The target is a single-stranded DNA-binding protein from Nocardioides.

Target sequence: MHDTVITLRGRLGGDVTVRAAGEAQVATFRVACTPRRYHRRTDSWVDGDTQWYSVNAWRALGDNCARSLRRGDPVVVHGRLEIRTWTNQAGEEVTSLEVEATAVGHDLGRGTTRFARTPRAADTAALEPAELAADDRAGEETPARDRSPAA

Starting binder sequence: GVIVDINDKGPNTYTVYAIDMDDDDPGSAQEVTVEVSGPPSAQERQAFRKAYDILRAKGHDKLAEAVRAFAREKLARQ

Folding the sequences together gives this model.
Amino acid sequence: MHDTVITLRGRLGGDVTVRAAGEAQVATFRVACTPRRYHRRTDSWVDGDTQWYSVNAWRALGDNCARSLRRGDPVVVHGRLEIRTWTNQAGEEVTSLEVEATAVGHDLGRGTTRFARTPRAADTAALEPAELAADDRAGEETPARDRSPAA
Amino acid sequence: GVIVDINDKGPNTYTVYAIDMDDDDPGSAQEVTVEVSGPPSAQERQAFRKAYDILRAKGHDKLAEAVRAFAREKLARQ
Repeated sequence: MHDTVITLRGRLGGDVTVRAAGEAQVATFRVACTPRRYHRRTDSWVDGDTQWYSVNAWRALGDNCARSLRRGDPVVVHGRLEIRTWTNQAGEEVTSLEVEATAVGHDLGRGTTRFARTPRAADTAALEPAELAADDRAGEETPARDRSPAA
Repeated sequence: GVIVDINDKGPNTYTVYAIDMDDDDPGSAQEVTVEVSGPPSAQERQAFRKAYDILRAKGHDKLAEAVRAFAREKLARQ
């Protein structure tokens, strides 16, 4: 029960909002899901109750969500589910379904996308000589590569 | 069908969401943030009314009617 992991398919109900949370940035968006349930009596699929999730995506994932997702987009979200109960301004108890996302993507069963890699900080960090001599993405390679002639 | 939600965004501020799950048109998902006044117990009703008016003004009649229907059901439970 400590970590409930969920995968959901739905559509964005609103645009992605980016805000500061301490020293980090978080992207937040709403996802509407209508589960389909097999109804044995009628031998058919019927819509279940609609569920709304608030999705949080941190740092690079959040930035990519803000750049990639628009209101209405069909999405798949995977992450940790947190259920929170709080009292709203009218004094009513409200339950929120929140997902701390670890993966988010467009639902390709509902459309197509064009993939672009996450940009490194504009490779402007390449102004550092040591970083120019090494590619830590290729850190699985032997250290000998760091001794290239161009180094 | 159209599904609707309302979210408390802080003092006197609400966001109403409406999305037609069967329509892929870009306008089929709407998010309306409104400011309201008065006692907290009356604020949701104001928010739904303002969101309805905005959606109608934008030509989103199907979503607007869904918001009104959702509001009636939600507020009747209170």

All structures and binding outcomes here are computed predictions, and none has been measured in an experiment.

The first candidate, I19→Q in the binder's second strand, ranks far worse than the starting design. I19 rests against the target's R11 and W52, and with glutamine there the binder can no longer be placed reliably. A polar amide is probably a poor substitute for a hydrocarbon next to a tryptophan ring and the nonpolar stem of an arginine. The starting design remains the template, the best design so far, on which each new mutation is made.

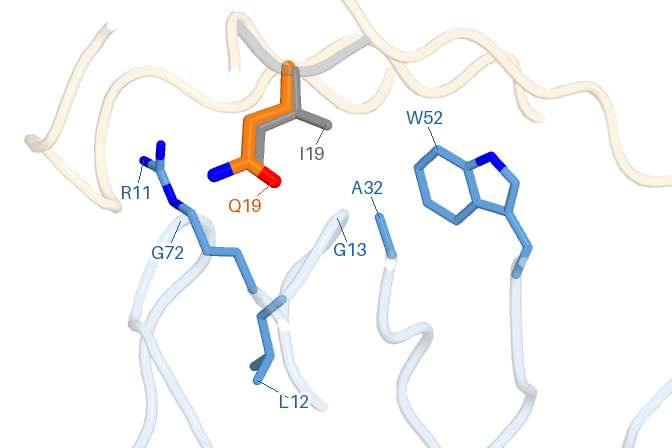
I19→Q is overlaid on the earlier pose near target R11 and W52, with the old side chain gray, the new one orange and target residues blue. The close-ups each come from a single predicted structure, whose polar contacts are dashed; some don't hold up in repeat predictions, and the text doesn't count them.

D8→Q, in the first strand, ranks better. The aspartate lies against target Q89 and hydrogen bonds to it. Glutamine keeps the contact without that bond, while the backbone of binder P11 gains a hydrogen bond to Q89. The longer, neutral side chain may let this end of the strand settle more comfortably against the target loop. This candidate becomes the template.

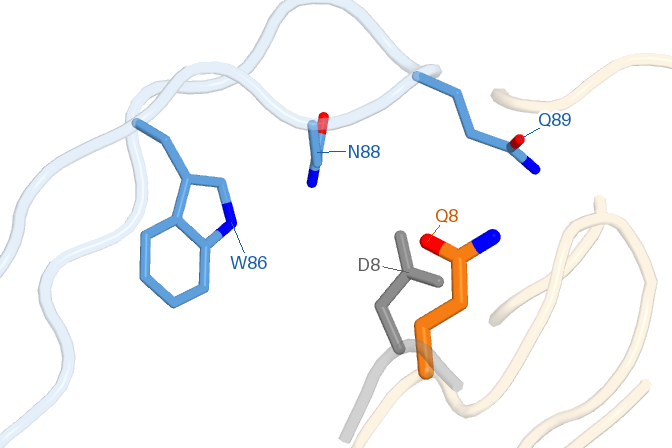
D8→Q is shown with target W86, N88 and Q89.

S41→M, in the first helix, leaves the ranking about where it was. Serine only grazes target A90, and methionine does no more despite its length, so the added hydrophobic surface appears to go unused. The template keeps S41.

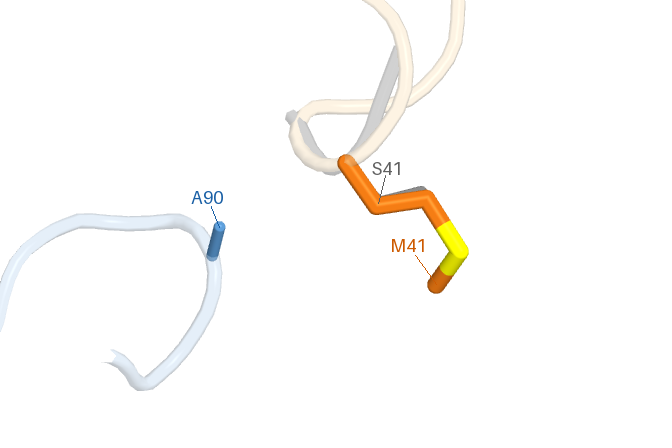
S41→M is shown beside target A90.

In the third strand, A29→K is expected to hurt badly. A29 sits against target R71 and hydrogen bonds to it through the backbone, whereas the lysine candidate yields no trustworthy complex. A long, positive side chain next to an arginine plausibly brings both crowding and repulsion. Alanine stays.

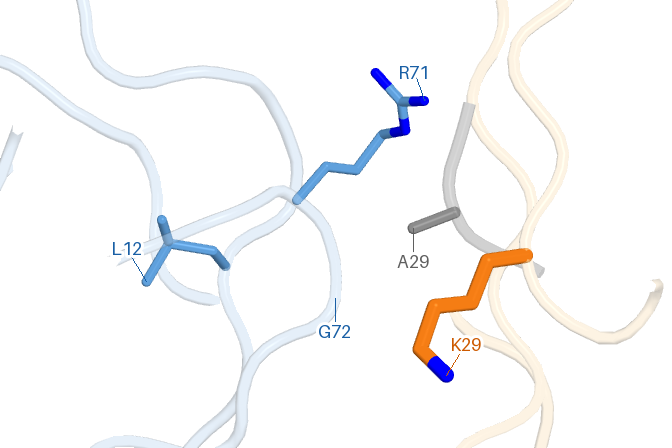
A29→K appears with target L12, R71 and G72.

The candidate with N7→Q ranks better than the template. This first-strand asparagine hardly reaches target R30, but glutamine lies against it. The extra methylene seems to supply the reach while preserving the amide chemistry. Q7 is carried forward alongside Q8.

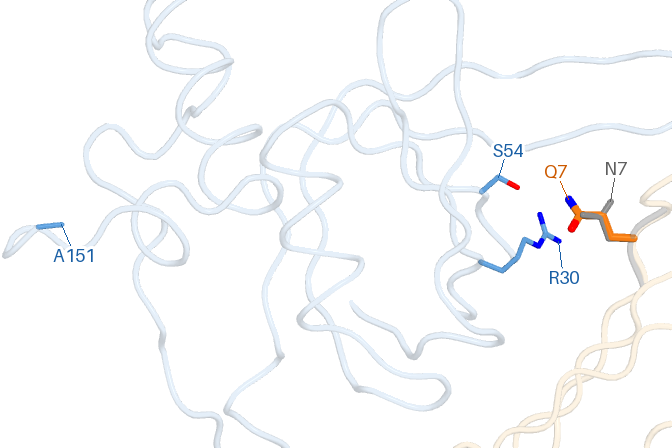
N7→Q is drawn near target R30 and S54.

E31→Y, in the third strand, ranks much worse. The glutamate covers target G14 and hydrogen bonds to the backbone of target D15, although this puts it near the negative charge of D15. Tyrosine contacts the target's G14, D15, R71 and P149 and forms its own hydrogen bond to D15. The broader contact does not account for the drop, though losing the bond to the backbone or accommodating a bulky ring might. The mutation is discarded.

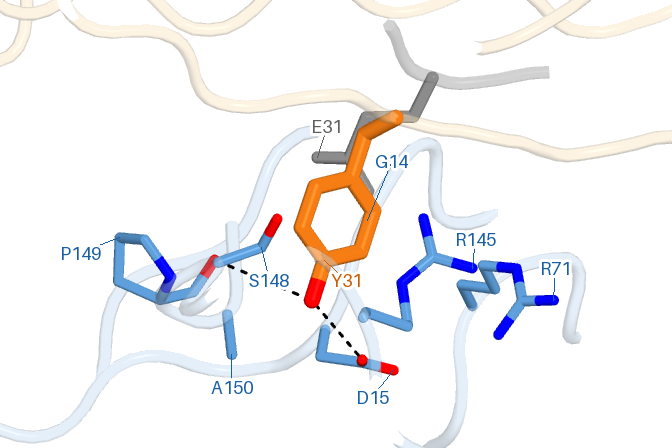
E31→Y is shown among target G14, D15, R71 and P149.

I19→M makes little difference to the ranking. Methionine keeps the contact with target R11 but loses the one isoleucine makes with target W52. Set beside the glutamine result, this suggests that a nonpolar side chain of moderate size matters more here than its exact shape. With nothing gained, the template retains I19.

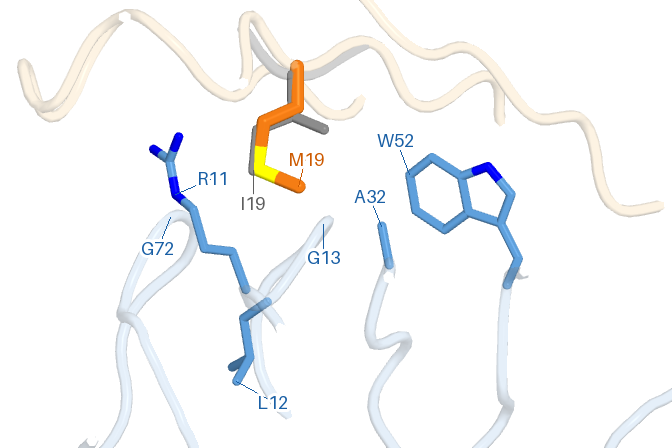
I19→M appears near target R11, G13 and W52.

With E31→T, the design ranks far below the template. Threonine hydrogen bonds to the backbone of target G13, giving up both the contact with G14 and the bond to the D15 backbone. Its short, branched side chain probably cannot span this target loop as glutamate does, and the substitute bond does not appear to compensate.

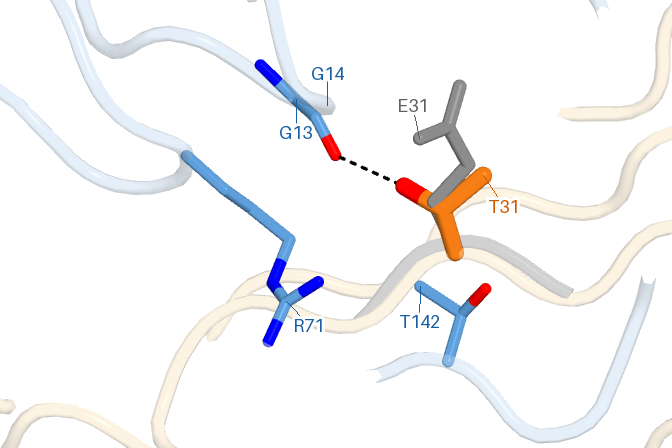
E31→T is shown with target G13, G14 and R71, with the earlier binder overlaid on the new pose.

V2→I is essentially neutral. Neither side chain makes a lasting contact with the target from this first-strand position. Elsewhere, binder Q8 loses its contact with target Q89, at no evident cost to the ranking. V2 is kept.

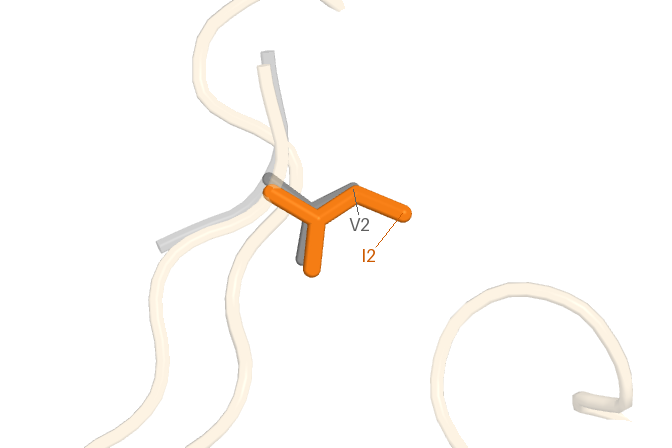
V2→I is shown with no target residue near enough to draw.

E31→R is expected to hurt severely. Glutamate's contacts with target G14 and D15 give way to a complex too uncertain to interpret. A positive charge might look attractive beside D15, but target R71 is also close, and the long arginine may be repelled by it or simply fit the loop poorly. The template is unchanged.

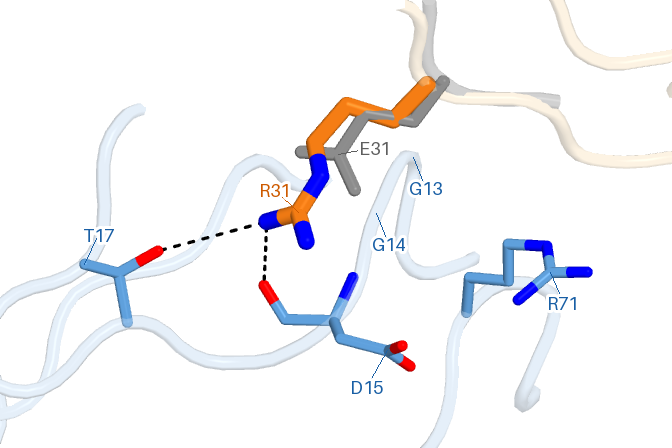
E31→R is drawn with target G14, D15 and R71.

D24→V, in the loop between the binder's second and third strands, ranks worse. The aspartate forms a salt bridge with target R110, while valine merely brushes target R11 and R110. Loss of the charge pair, with little nonpolar contact in return, is the likely cause. D24 stays in place.

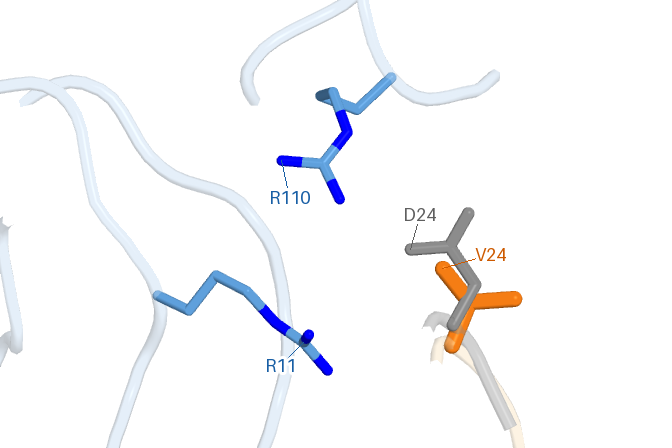
D24→V appears with target R11 and R110.

E31→D ranks about level with the template. Aspartate still lies on target G14, and although it loses the bond to the target's D15 backbone, it now contacts target R71 and forms a salt bridge with it. One polar anchor seems to be traded for another of similar worth, and the mutation is not adopted.

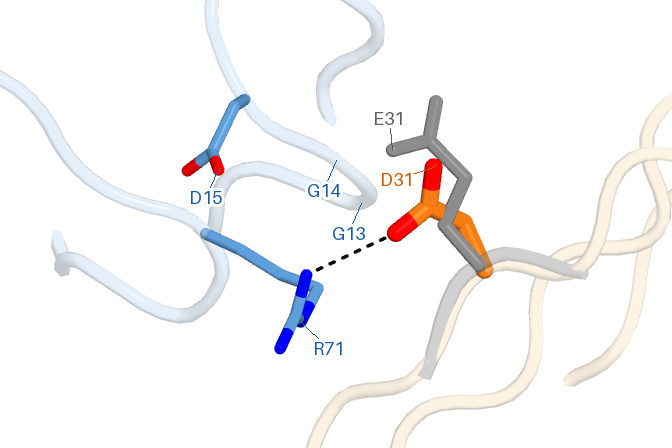
E31→D is shown near target G14, D15 and R71.

Q8→D, which restores the starting residue with Q7 now present, ranks worse. Q8 rests against target Q89, but aspartate here holds no steady contact. The losses spread further: binder P11 and Q43 lose their hydrogen bonds to Q89, and binder P40 loses contact with target A90. This agrees with the earlier comparison at position 8 and suggests that glutamine helps seat nearby parts of the binder against this loop. Q8 remains.

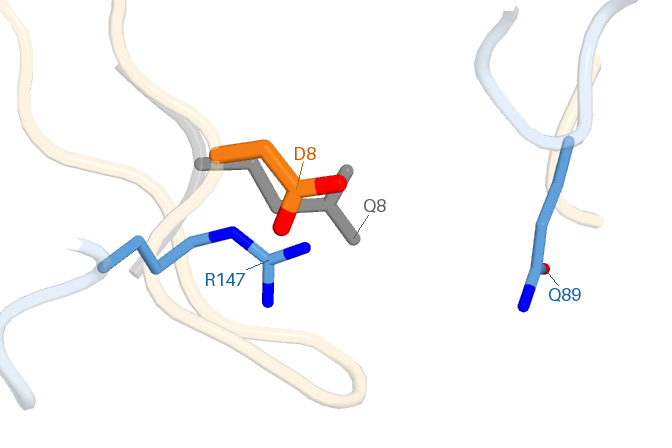
Q8→D is drawn with target Q89 and R147.

E31→Q is expected neither to help nor to hurt. Glutamine preserves the contact with target G14 and the hydrogen bond to the target's D15 backbone while removing the close approach of like charges. Reach and hydrogen bonding therefore seem sufficient without the negative charge. The template keeps E31.

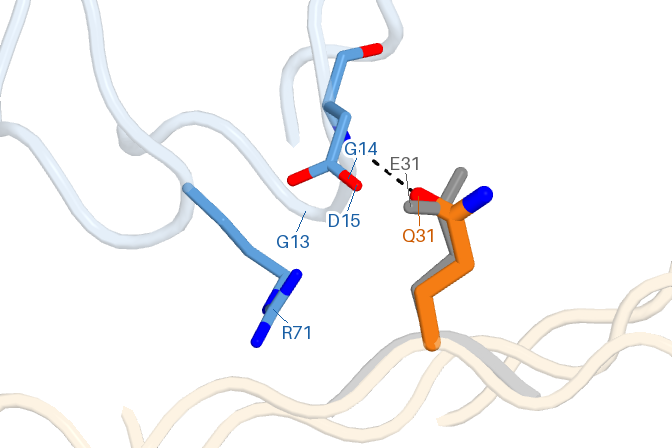
E31→Q appears beside target G13, G14, D15 and R71.

The first-strand mutation D5→V ranks far worse. D5 forms a salt bridge with target R30 and leans on target W52, and with valine no dependable binding arrangement emerges. Valine could offer nonpolar surface to the tryptophan but cannot pair with the arginine, which points to the salt bridge as an important anchor. D5 is retained.

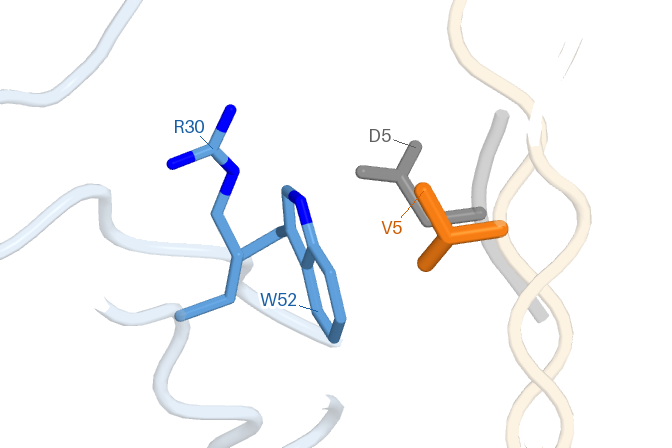
D5→V is shown with target R30 and W52.

E31→N drops the ranking sharply and is set aside. Asparagine touches target G14 but has neither the bond to the target's D15 backbone nor a salt bridge to target R71. A reasonable reading is that it lacks both the length that serves glutamine and the charge that serves aspartate. Shortening or neutralizing the glutamate is tolerated, but doing both is not.

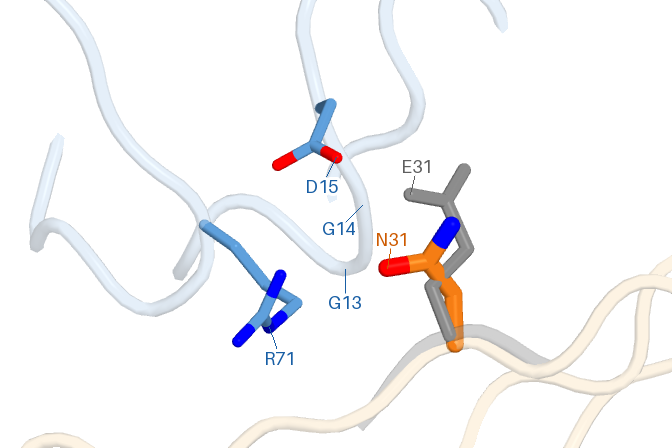
E31→N is drawn near target G14, D15 and R71.

I3→A, in the first strand, is expected to help. Isoleucine contacts the target's A32, T50 and W52, and alanine keeps only T50 and W52. The contacts alone do not explain the gain, though a smaller side chain may let the strand sit more easily against the target. This candidate becomes the template, carrying A3, Q7 and Q8.

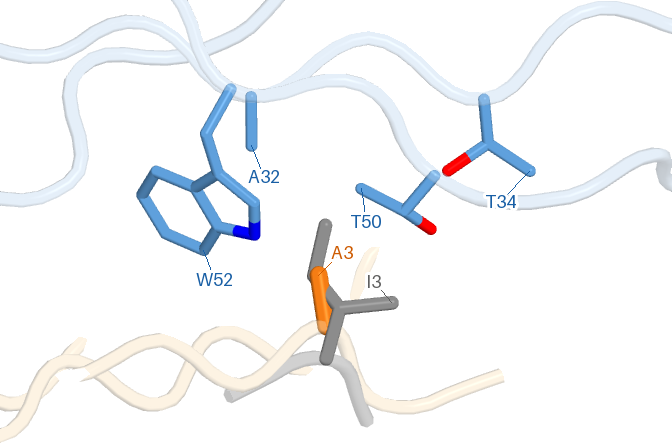
I3→A appears with target A32, T34, T50 and W52.

I19→W ranks much worse. In the current template I19 fits against the target's R11, G13 and W52, while the tryptophan candidate finds no convincing placement. Since methionine is tolerated and glutamine is not, the site probably favors a hydrophobic side chain but lacks room for an indole ring.

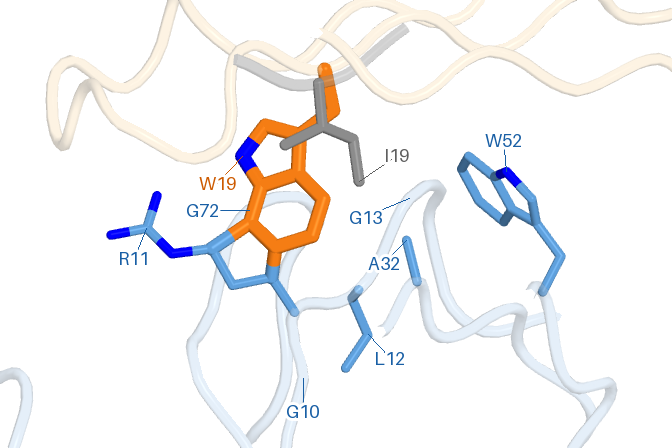
I19→W is shown among target R11, G13, A32 and W52.

The best design overall is I3→A/N7→Q/D8→Q. It ranks far better than the start, and its interface is predicted with confidence.

Final binder sequence: GVAVDIQQKGPNTYTVYAIDMDDDDPGSAQEVTVEVSGPPSAQERQAFRKAYDILRAKGHDKLAEAVRAFAREKLARQ

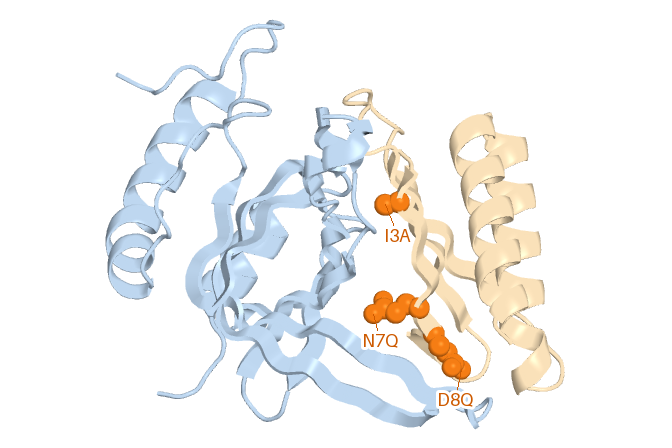
The whole final complex is shown with the target pale blue, the binder pale orange and the side chains of I3→A/N7→Q/D8→Q as orange spheres.

The predictions favor a binder whose strands cover the target surface around W52, R11 and G13 with well-sized nonpolar groups. Binder position 19 suits isoleucine or methionine, and position 3 does better with alanine than isoleucine. In the final model, the backbone of binder V4 hydrogen bonds to target W52, and binder Y17 and M21 add contacts on the same surface, though these positions are untested.

Around this patch, the target's arginines favor acidic partners: binder D5 for R30 and binder D24 for R110. Glutamine is preferred at binder position 7, where it reaches target R30, and at position 8, where it meets target Q89 and, in the final model, hydrogen bonds to it. A small residue at binder position 29 suits the close approach to target R71. Binder position 31 accepts glutamate, glutamine or aspartate, each combining contact on target G14 with either a bond to the D15 backbone or a salt bridge to R71.

The binder changes predicted to weaken binding are glutamine or tryptophan at 19, valine in place of the acids at 5 and 24, aspartate at 8, lysine at 29, and arginine, tyrosine, threonine or asparagine at 31. The larger hydrophobic side chains tried at positions 2 and 41, which scarcely reach the target, are expected to add nothing.